A glutamate on a helix of the target, an EthD domain-containing protein, stands out in this site: the starting nanobody's CDR2 loop both hydrogen-bonds to it and packs against it. Nearby, helix and strand residues form a largely nonpolar surface that meets all three binding loops.

The target sequence is: MTTMLALFRRPEGGAEALATFERRYAEEHLPLIAATPGLRGVSVRGVTQALLGERDLFLVTAMEFDDRAALDAALASEEMRAASRNLREIAPGLTTLLVLEDVPEMDAAASPAVDTVQTTSKERP

The starting nanobody is: QLQLVESGGGLVQAGGSMRLSCAASRNLGIYTVGWHRQAPGKQRELVAKIFLSYTDYADSVKGRFTISRDNTKNTVYLQMNSLKVEDTAVYYCAARDKITGKTYWGQGTQVTVSS

The two are predicted to dock like this:
């Protein structure tokens, strides 16, 4: 599985601006996301508390694909381009997009800061 | 398969208050959740809907009803204040998956407002 993660900062303009973003996200953006080729799943989760770091994050969306090739094909699609245009319209400057991959197994010798536990044969999920 | 279970209905005097609950079997983050009602002999109508913190209401209930959600409990609420006899209906919770377009319905709960 390859994940594209979207982190959203809260729009300026108080409760009215937030409600407008959320309406357009639900009515415009999610249907465009749904049209993305190779999309296997979507989750949308609210940030209820920021314990450390970026305090303005309020929404996190994860998009799942079979592998990186599936994600790359989706990124090149007209459907994803339409979703991107909509996102720039409804959340200008408020979005961070990340591509997530599994961290390689800890048998890599170049990671001295990693706990020596990596010398165990335990497989990680 | 999303499952929705309504609770909280019953008999209440006009001018009174009542809170309905809709418990979901899983997280509602991709769903628009709404309360609908159907009075005898009438068509089912949308009363209120919520997505994240965005809410919208039918004109007939604005200022009297409040929809809210508790994501830690996967539950959506309808607080009904200043109830009128005209609010008597079966109230249904519905959740629309914004990705697939599929709508899931609860079984309904009766609200009866006596004068």
């Amino acid at each position: 599985m390859t994940t594209m993660l979207a982190l959203f900062r809260r729009p300026e303009g108080g409760a009215e601006a937030l409600a407008t973003f959320e309406r357009r996200y639900a009515e415009e953006h999610l249907p465009l996301i749904a049209a993305t080729p190779g999309l296997r799943g979507v989750s949308v989760r609210g940030v209820t508390q920021a314990l450390l770091g970026e305090r303005d994050l309020f929404l996190v969306t994860a998009m799942e694909f079979d592998d990186r090739a599936a994600l790359d094909a989706a990124l090149a699609s007209e459907e994803m381009r339409a979703a991107s245009r909509n996102l720039r319209e409804i959340a200008p400057g408020l979005t961070t997009l990340l591509v997530l991959e599994d961290v390689p197994e800890m048998d890599a010798a170049a990671s001295p800061a990693v706990d020596t536990v990596q010398t165990t044969s335990k497989e990680r999920p | 398969q999303l499952q929705l279970v309504e609770s909280g209905g019953g008999l209440v005097q006009a001018g009174g208050s009542m809170r309905l609950s809709c418990a979901a079997s899983r997280n509602l983050g991709i769903y628009t959740v709404g309360w609908h009602r159907q009075a005898p002999g009438k068509q089912r109508e949308l009363v209120a809907k919520i997505f994240l913190s965005y809410t919208d209401y039918a004109d007939s209930v604005k200022g009297r009803f409040t929809i809210s959600r508790d994501n830690t409990k996967n539950t959506v609420y309808l607080q009904m204040n200043s109830l009128k006899v005209e609010d008597t209906a079966v109230y249904y919770c519905a959740a629309r998956d914004k990705i697939t377009g599929k709508t899931y319905w609860g079984q309904g709960t009766q609200v009866t407002v006596s004068s």

Numbering runs sequentially along each chain, not by an antibody scheme. Every structure and change in binding here is computed, and none is measured in a laboratory. Each design is made from the best one so far, which we call the template.

Would changing the binder's leucine 52 to lysine, lysine 98 to tyrosine and isoleucine 99 to aspartate make binding weaker or stronger? Far weaker, by prediction. In the template, Leu52 rests against target Glu22 and Leu59, Lys98 against target Leu30, and Ile99 against target Leu30, Ala34 and Val42. The new design has no reliable placement. Putting charges into nonpolar contacts is a plausible cause, though the replacements cannot be separated.

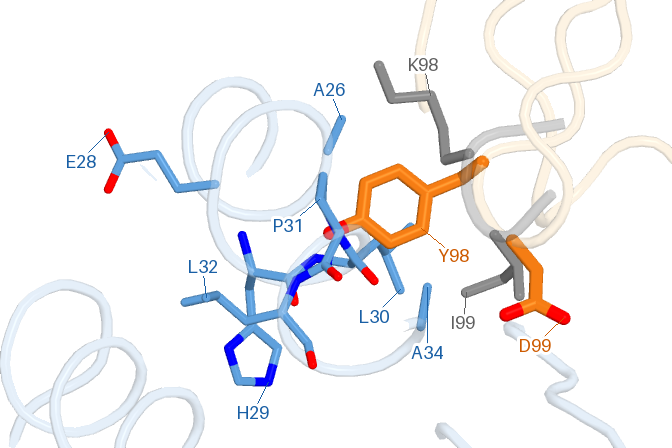
Lysine 98 to tyrosine and isoleucine 99 to aspartate are laid onto the template's pose, with old side chains gray, new ones orange, and target residues, including Leu30 and Ala34, blue. Throughout, dashed lines are the polar contacts of just the one model drawn; the discussion ignores those that don't recur across predictions.

How does changing lysine 49 to histidine in CDR2 alter recognition of the target? Predicted recognition is about the same, and the template stays. Lys49 only grazes target Glu27 and histidine makes no lasting contact, so there seems little to lose here.

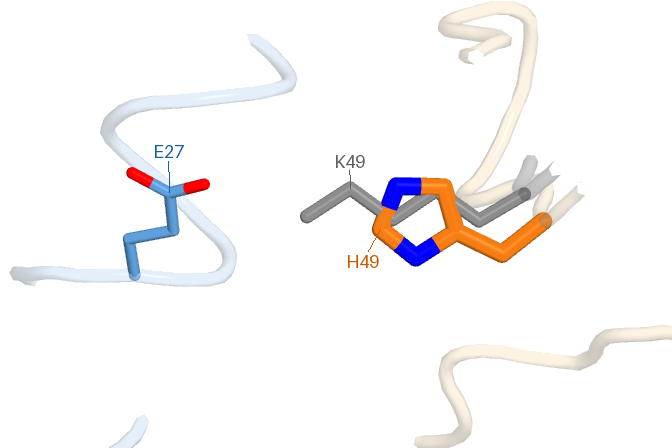
Lysine 49 to histidine is shown beside target Glu27.

Does changing the binder's phenylalanine 51 to leucine bring stronger binding? No, predicted binding weakens greatly. The ring lies against Tyr25, Ala26 and Leu30 on the target helix, and with leucine the binder finds no convincing pose. Being nonpolar is apparently not enough; this surface may need the breadth of a ring.

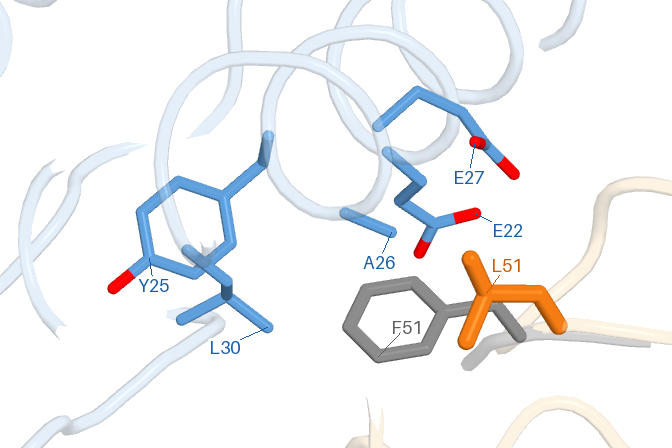
Phenylalanine 51 to leucine is shown with target Tyr25, Ala26 and Leu30.

Would a design taking tyrosine 54 to isoleucine, lysine 98 to leucine and isoleucine 99 to valine bind more weakly or more strongly? Much more weakly, the prediction says. Binder Tyr54 leans on target Glu22 and Arg23 and makes a backbone hydrogen bond to that glutamate, while both CDR3 residues touch target Leu30. No dependable pose remains. All the new side chains are hydrophobic, which suggests that shape matters too.

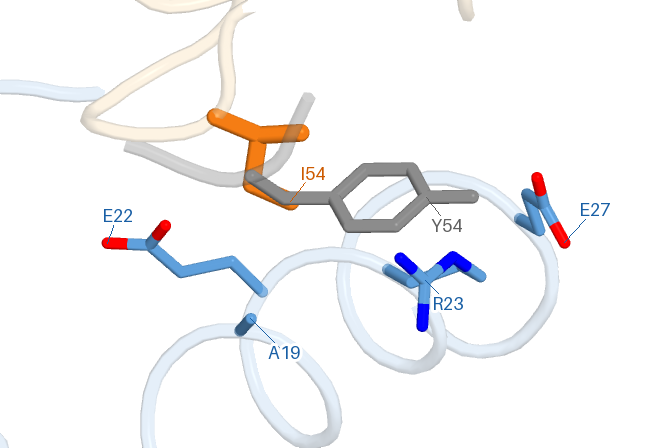
Tyrosine 54 to isoleucine is shown near target Glu22 and Arg23.

What does changing glycine 29 to alanine in CDR1 do to recognition? Modelled recognition worsens sharply. Glycine merely brushes target Val44, so its contacts do not explain why the alanine design cannot be placed. Perhaps the loop needs a backbone shape that glycine adopts more easily.

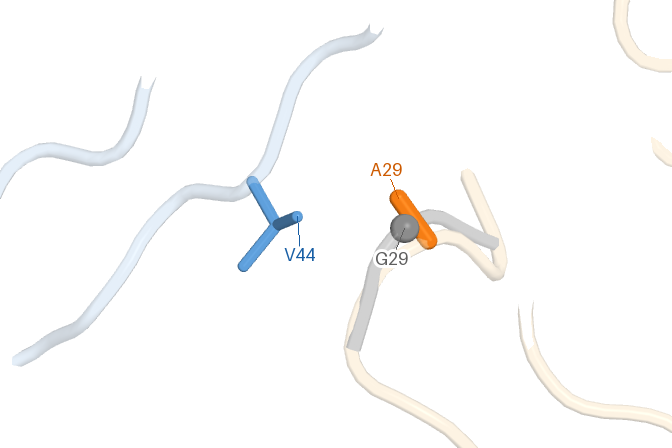
Glycine 29 to alanine is shown beside target Val44.

Does changing the binder's isoleucine 30 to arginine strengthen binding? Yes, stronger binding is predicted, and this design becomes the template. Isoleucine lies on target Val42, Ser43 and Val44. Arginine keeps the Val44 contact and donates a hydrogen bond to the backbone of Val42, although binder Tyr54 stops packing against target Glu22. A long nonpolar stem with a polar tip seems to suit a strand offering both a valine and a backbone carbonyl.

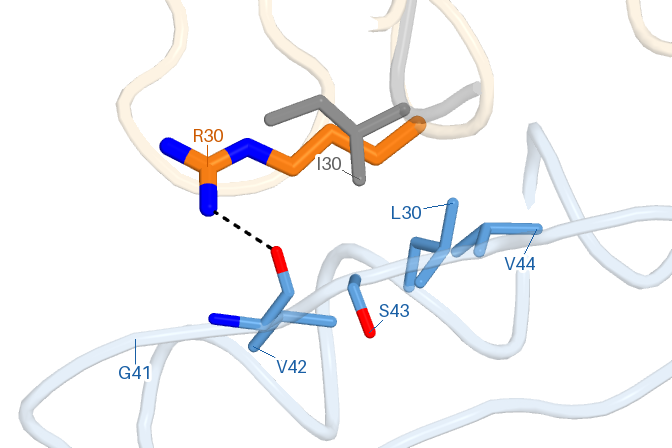
Isoleucine 30 to arginine is shown with target Val42, Ser43 and Val44.

Would taking the binder's arginine 30 to isoleucine, serine 53 to arginine and isoleucine 99 to methionine weaken binding or strengthen it? Binding is expected to be far weaker, and no clear pose emerges. The design gives up arginine's bond to target Val42, replaces the small serine that hydrogen-bonds to target Glu22, and reshapes the contact around target Ala34. Any of these may contribute.

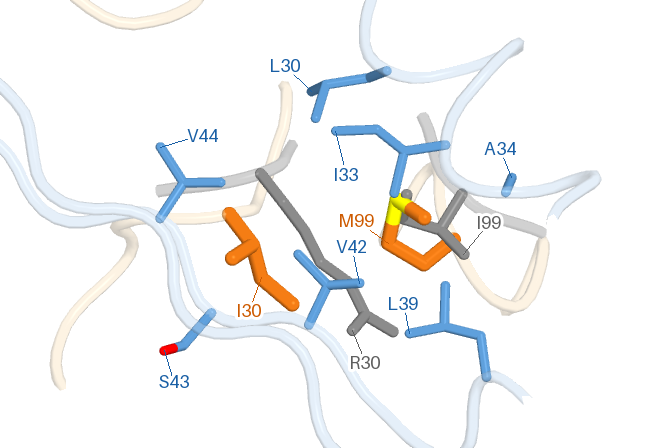
Isoleucine 99 to methionine and arginine 30 to isoleucine are shown with target Leu30, Ala34, Val42 and Val44.

How does changing the binder's tyrosine 54 to alanine alter recognition? Predicted recognition improves, and Ala54 joins Arg30 in the template. Alanine loses the ring's packing against target Arg23 but keeps the contact with target Ala19 and the backbone bond to target Glu22. Binder Thr55 gains a backbone hydrogen bond to Arg23, possibly because the smaller neighbour leaves room.

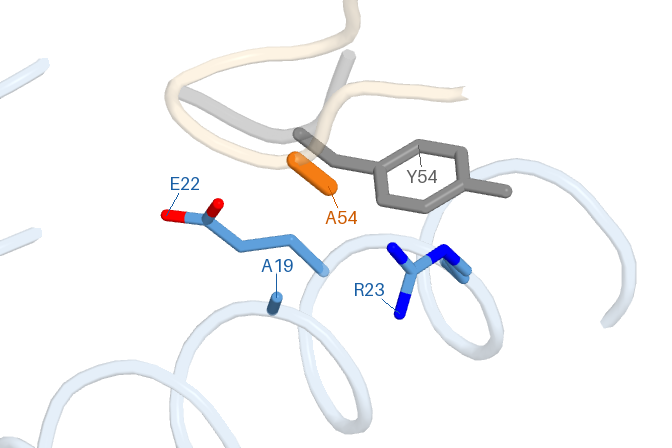
Tyrosine 54 to alanine is shown with target Ala19, Glu22 and Arg23.

Does a design taking arginine 30 to alanine, serine 53 to aspartate and isoleucine 99 to alanine bind more strongly? No, computed binding falls steeply, and the pose is uncertain. The alanines remove two side chains that reach target Val42, and aspartate would put a negative charge beside target Glu22. Lost contact and repulsion are both reasonable suspects.

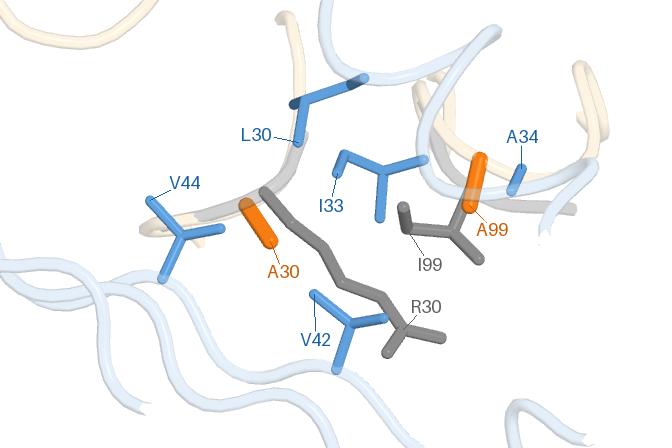
Arginine 30 to alanine and isoleucine 99 to alanine are laid onto the template's pose near target Leu30, Ala34, Val42 and Val44.

Would changing asparagine 27 to aspartate in CDR1 make binding weaker or stronger? Probably neither; the predictions are roughly equal, so the template stands. Asparagine skims target Val44, and aspartate skims both Val44 and Arg45. The pose shifts and binder Lys98 loses a contact with target Ala26, but the new charge seems too peripheral to count for much.

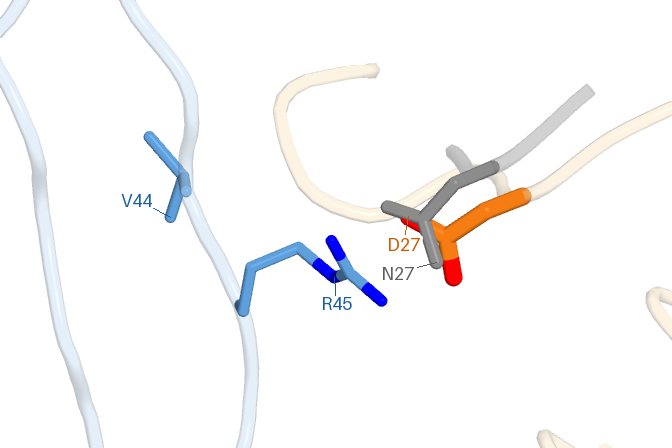
Asparagine 27 to aspartate is shown near target Val44 and Arg45.

How does recognition respond to changing the binder's alanine 54 to leucine? It is predicted to worsen. Leucine keeps alanine's contacts and adds packing against target Arg23. However, binder Thr55 loses its backbone bond to that arginine, and binder Lys98 loses a salt bridge with target Glu27. The extra packing apparently fails to repay those polar contacts.

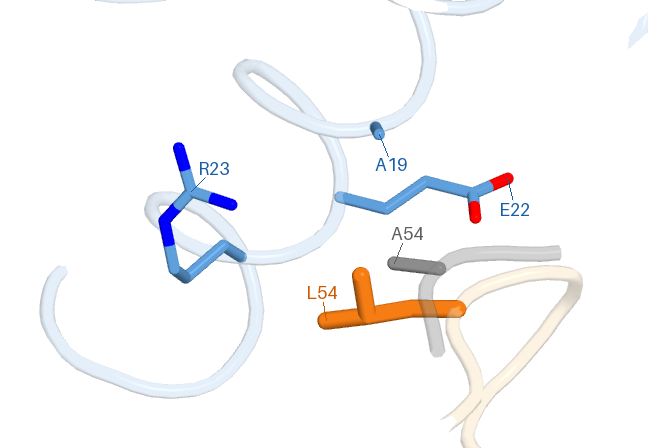
Alanine 54 to leucine is shown with target Ala19, Glu22 and Arg23.

Does changing only the binder's arginine 30 to isoleucine bring stronger binding? No, modelled binding is far weaker. Isoleucine touches target Ser43 and Val44, but its side chain cannot hydrogen-bond to Val42, which is the likely cost. Elsewhere, binder Lys98 leaves target Ala26, and a new salt bridge from binder Lys49 to target Glu27 does not compensate.

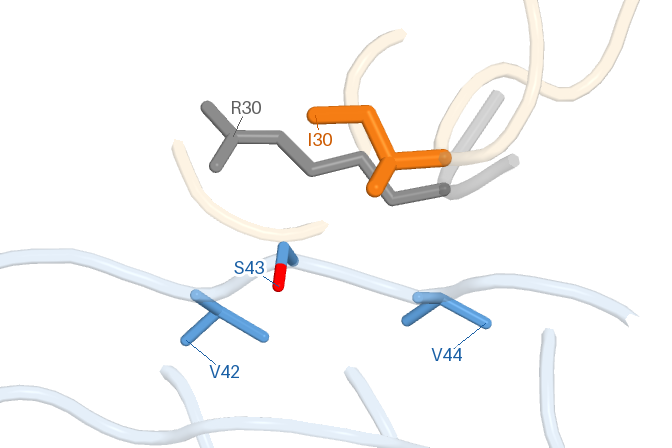
Arginine 30 to isoleucine is shown with target Val42, Ser43 and Val44.

Would a design taking asparagine 27 to aspartate, threonine 32 to isoleucine and alanine 54 to tyrosine bind more weakly or more strongly? More strongly, by prediction, and all three replacements enter the template. Asp27 has no steady partner. Ile32 packs against target Ala26, which threonine hardly reaches, and Tyr54 again covers target Arg23. Binder Lys49 gains a salt bridge with target Glu27, and binder Ile99 reaches target Ile33. In exchange, binder Thr55 loses its bond to Arg23, and binder Lys98 loses its contacts with Ala26 and Glu27. Since aspartate alone changes little and alanine earlier outranks tyrosine, Ile32 is a tempting explanation, but no design isolates it.

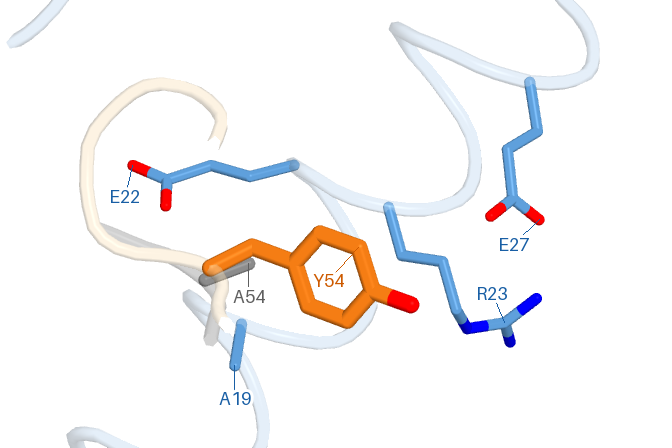
Alanine 54 to tyrosine is shown with target Ala19, Glu22, Arg23 and Glu27.

How does changing arginine 30 to isoleucine alter recognition in this new template? Computed recognition worsens greatly. Isoleucine lies against target Val42, Ser43 and Val44, yet the bond to the strand's backbone is gone, and binder Ile99 loses target Ile33. Once more, packing seems a poor substitute for that hydrogen bond.

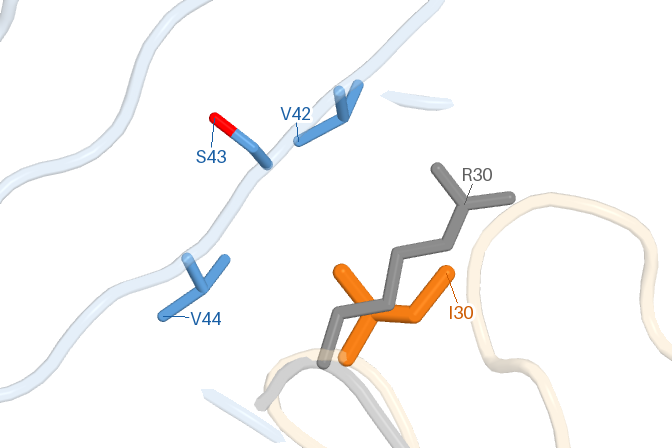
Arginine 30 to isoleucine is shown beside target Val42, Ser43 and Val44.

Does changing leucine 52 to glycine in CDR2 strengthen binding? No, a large loss is predicted, with no trustworthy pose. Leucine spans Glu22 on the target's helix and Leu59 on one of its strands. Glycine has no side chain to fill that space and may also loosen the loop.

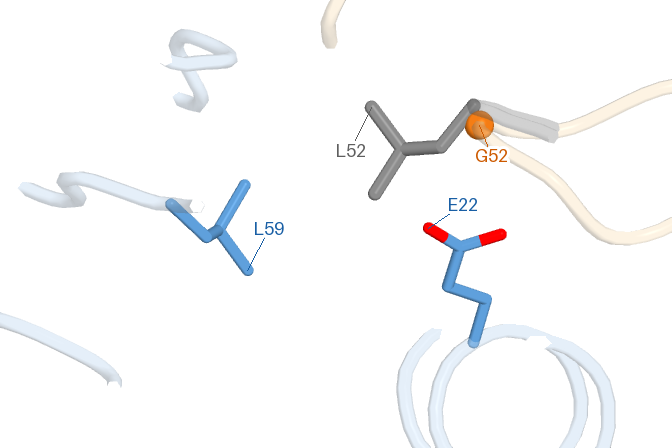
Leucine 52 to glycine is laid onto the template's pose beside target Glu22 and Leu59.

Would taking the binder's arginine 30 to isoleucine, isoleucine 32 to glutamate and tyrosine 54 to isoleucine give weaker or stronger binding? Far weaker binding is expected, and the placement is unresolved. Losing arginine is costly even alone. Glutamate would also bring a charge to target Ala26, close to the acidic Glu27, and the ring against target Arg23 disappears, but their shares are unknown.

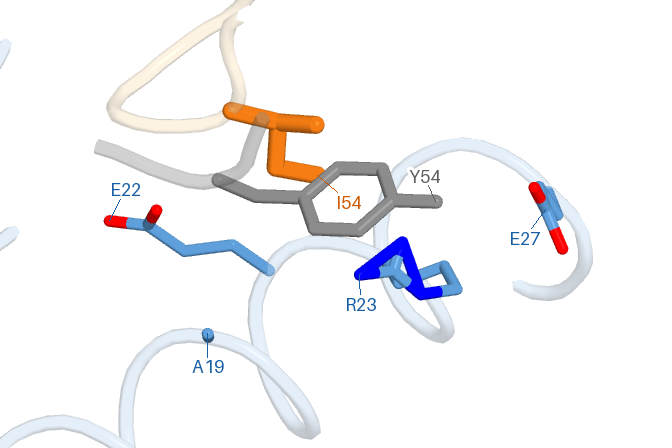
Tyrosine 54 to isoleucine is shown with target Ala19, Glu22 and Arg23.

What happens to recognition on changing the binder's arginine 30 to tryptophan, serine 53 to tyrosine and lysine 98 to threonine? Predicted recognition is much worse, without a settled pose. Bulky rings may fit poorly where arginine and serine hydrogen-bond to target Val42 and Glu22, and threonine may fall short of target Leu30 and Pro31.

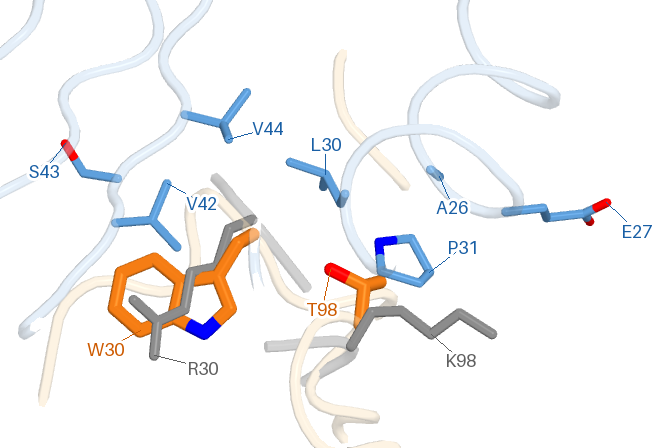
Arginine 30 to tryptophan and lysine 98 to threonine are shown with target Leu30, Pro31, Val42 and Val44.

Does a design taking glycine 29 to valine, lysine 49 to histidine and leucine 52 to asparagine bind more strongly? No, modelled binding drops heavily, and no pose is credible. Valine adds bulk where even alanine fares badly, histidine is a poorer salt-bridge partner for target Glu27, and asparagine offers a polar group to target Leu59. These possible causes cannot be told apart.

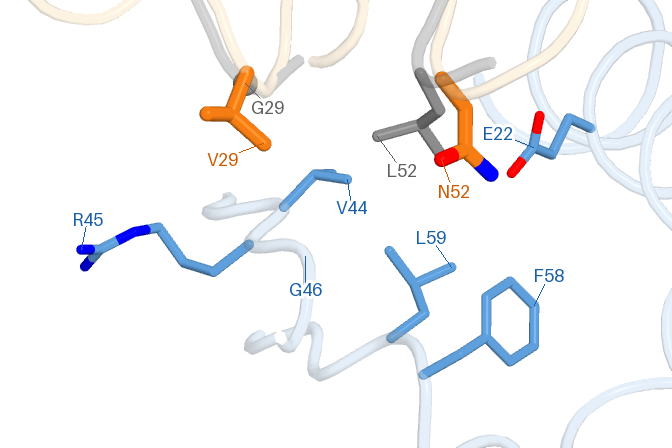
Leucine 52 to asparagine and glycine 29 to valine are laid onto the template's pose near target Glu22, Val44 and Leu59.

The best design overall differs from the start by asparagine 27 to aspartate, isoleucine 30 to arginine and threonine 32 to isoleucine. It is predicted to bind far better than the start, through a confidently modelled interface.

Its sequence is: QLQLVESGGGLVQAGGSMRLSCAASRDLGRYIVGWHRQAPGKQRELVAKIFLSYTDYADSVKGRFTISRDNTKNTVYLQMNSLKVEDTAVYYCAARDKITGKTYWGQGTQVTVSS

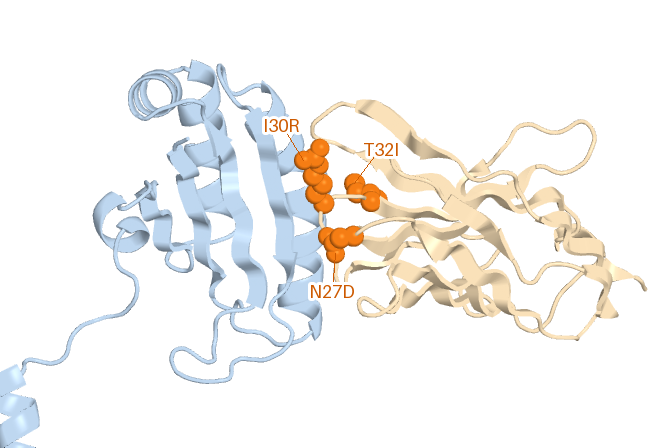
The whole final complex is shown with the target pale blue, the binder pale orange and the side chains that differ from the start as orange spheres.

What, then, does this target want from a binder? The predictions most clearly favor arginine at binder position 30 to reach the backbone of target Val42, with glycine beside it at 29. They also favor phenylalanine at 51 against the target helix and leucine at 52 against target Glu22 and Leu59.

With less direct support, they favor a small hydrogen-bonding serine at binder position 53 for target Glu22, and isoleucines at 32 and 99 for target Ala26 and the nonpolar patch of Leu30, Ile33, Ala34 and Val42. Binder Lys98 lies along target Leu30 and Pro31, and binder Lys49 pairs with target Glu27, though neither is shown to be essential. Binder position 54 depends on context: alanine beats tyrosine and leucine in direct comparisons, yet the best design carries tyrosine. The predictions argue against trading the arginine's hydrogen bond for packing alone, enlarging position 29, or shrinking 51 or 52, and more tentatively against charge at 32, 52 or 99 and charge or bulk at 53.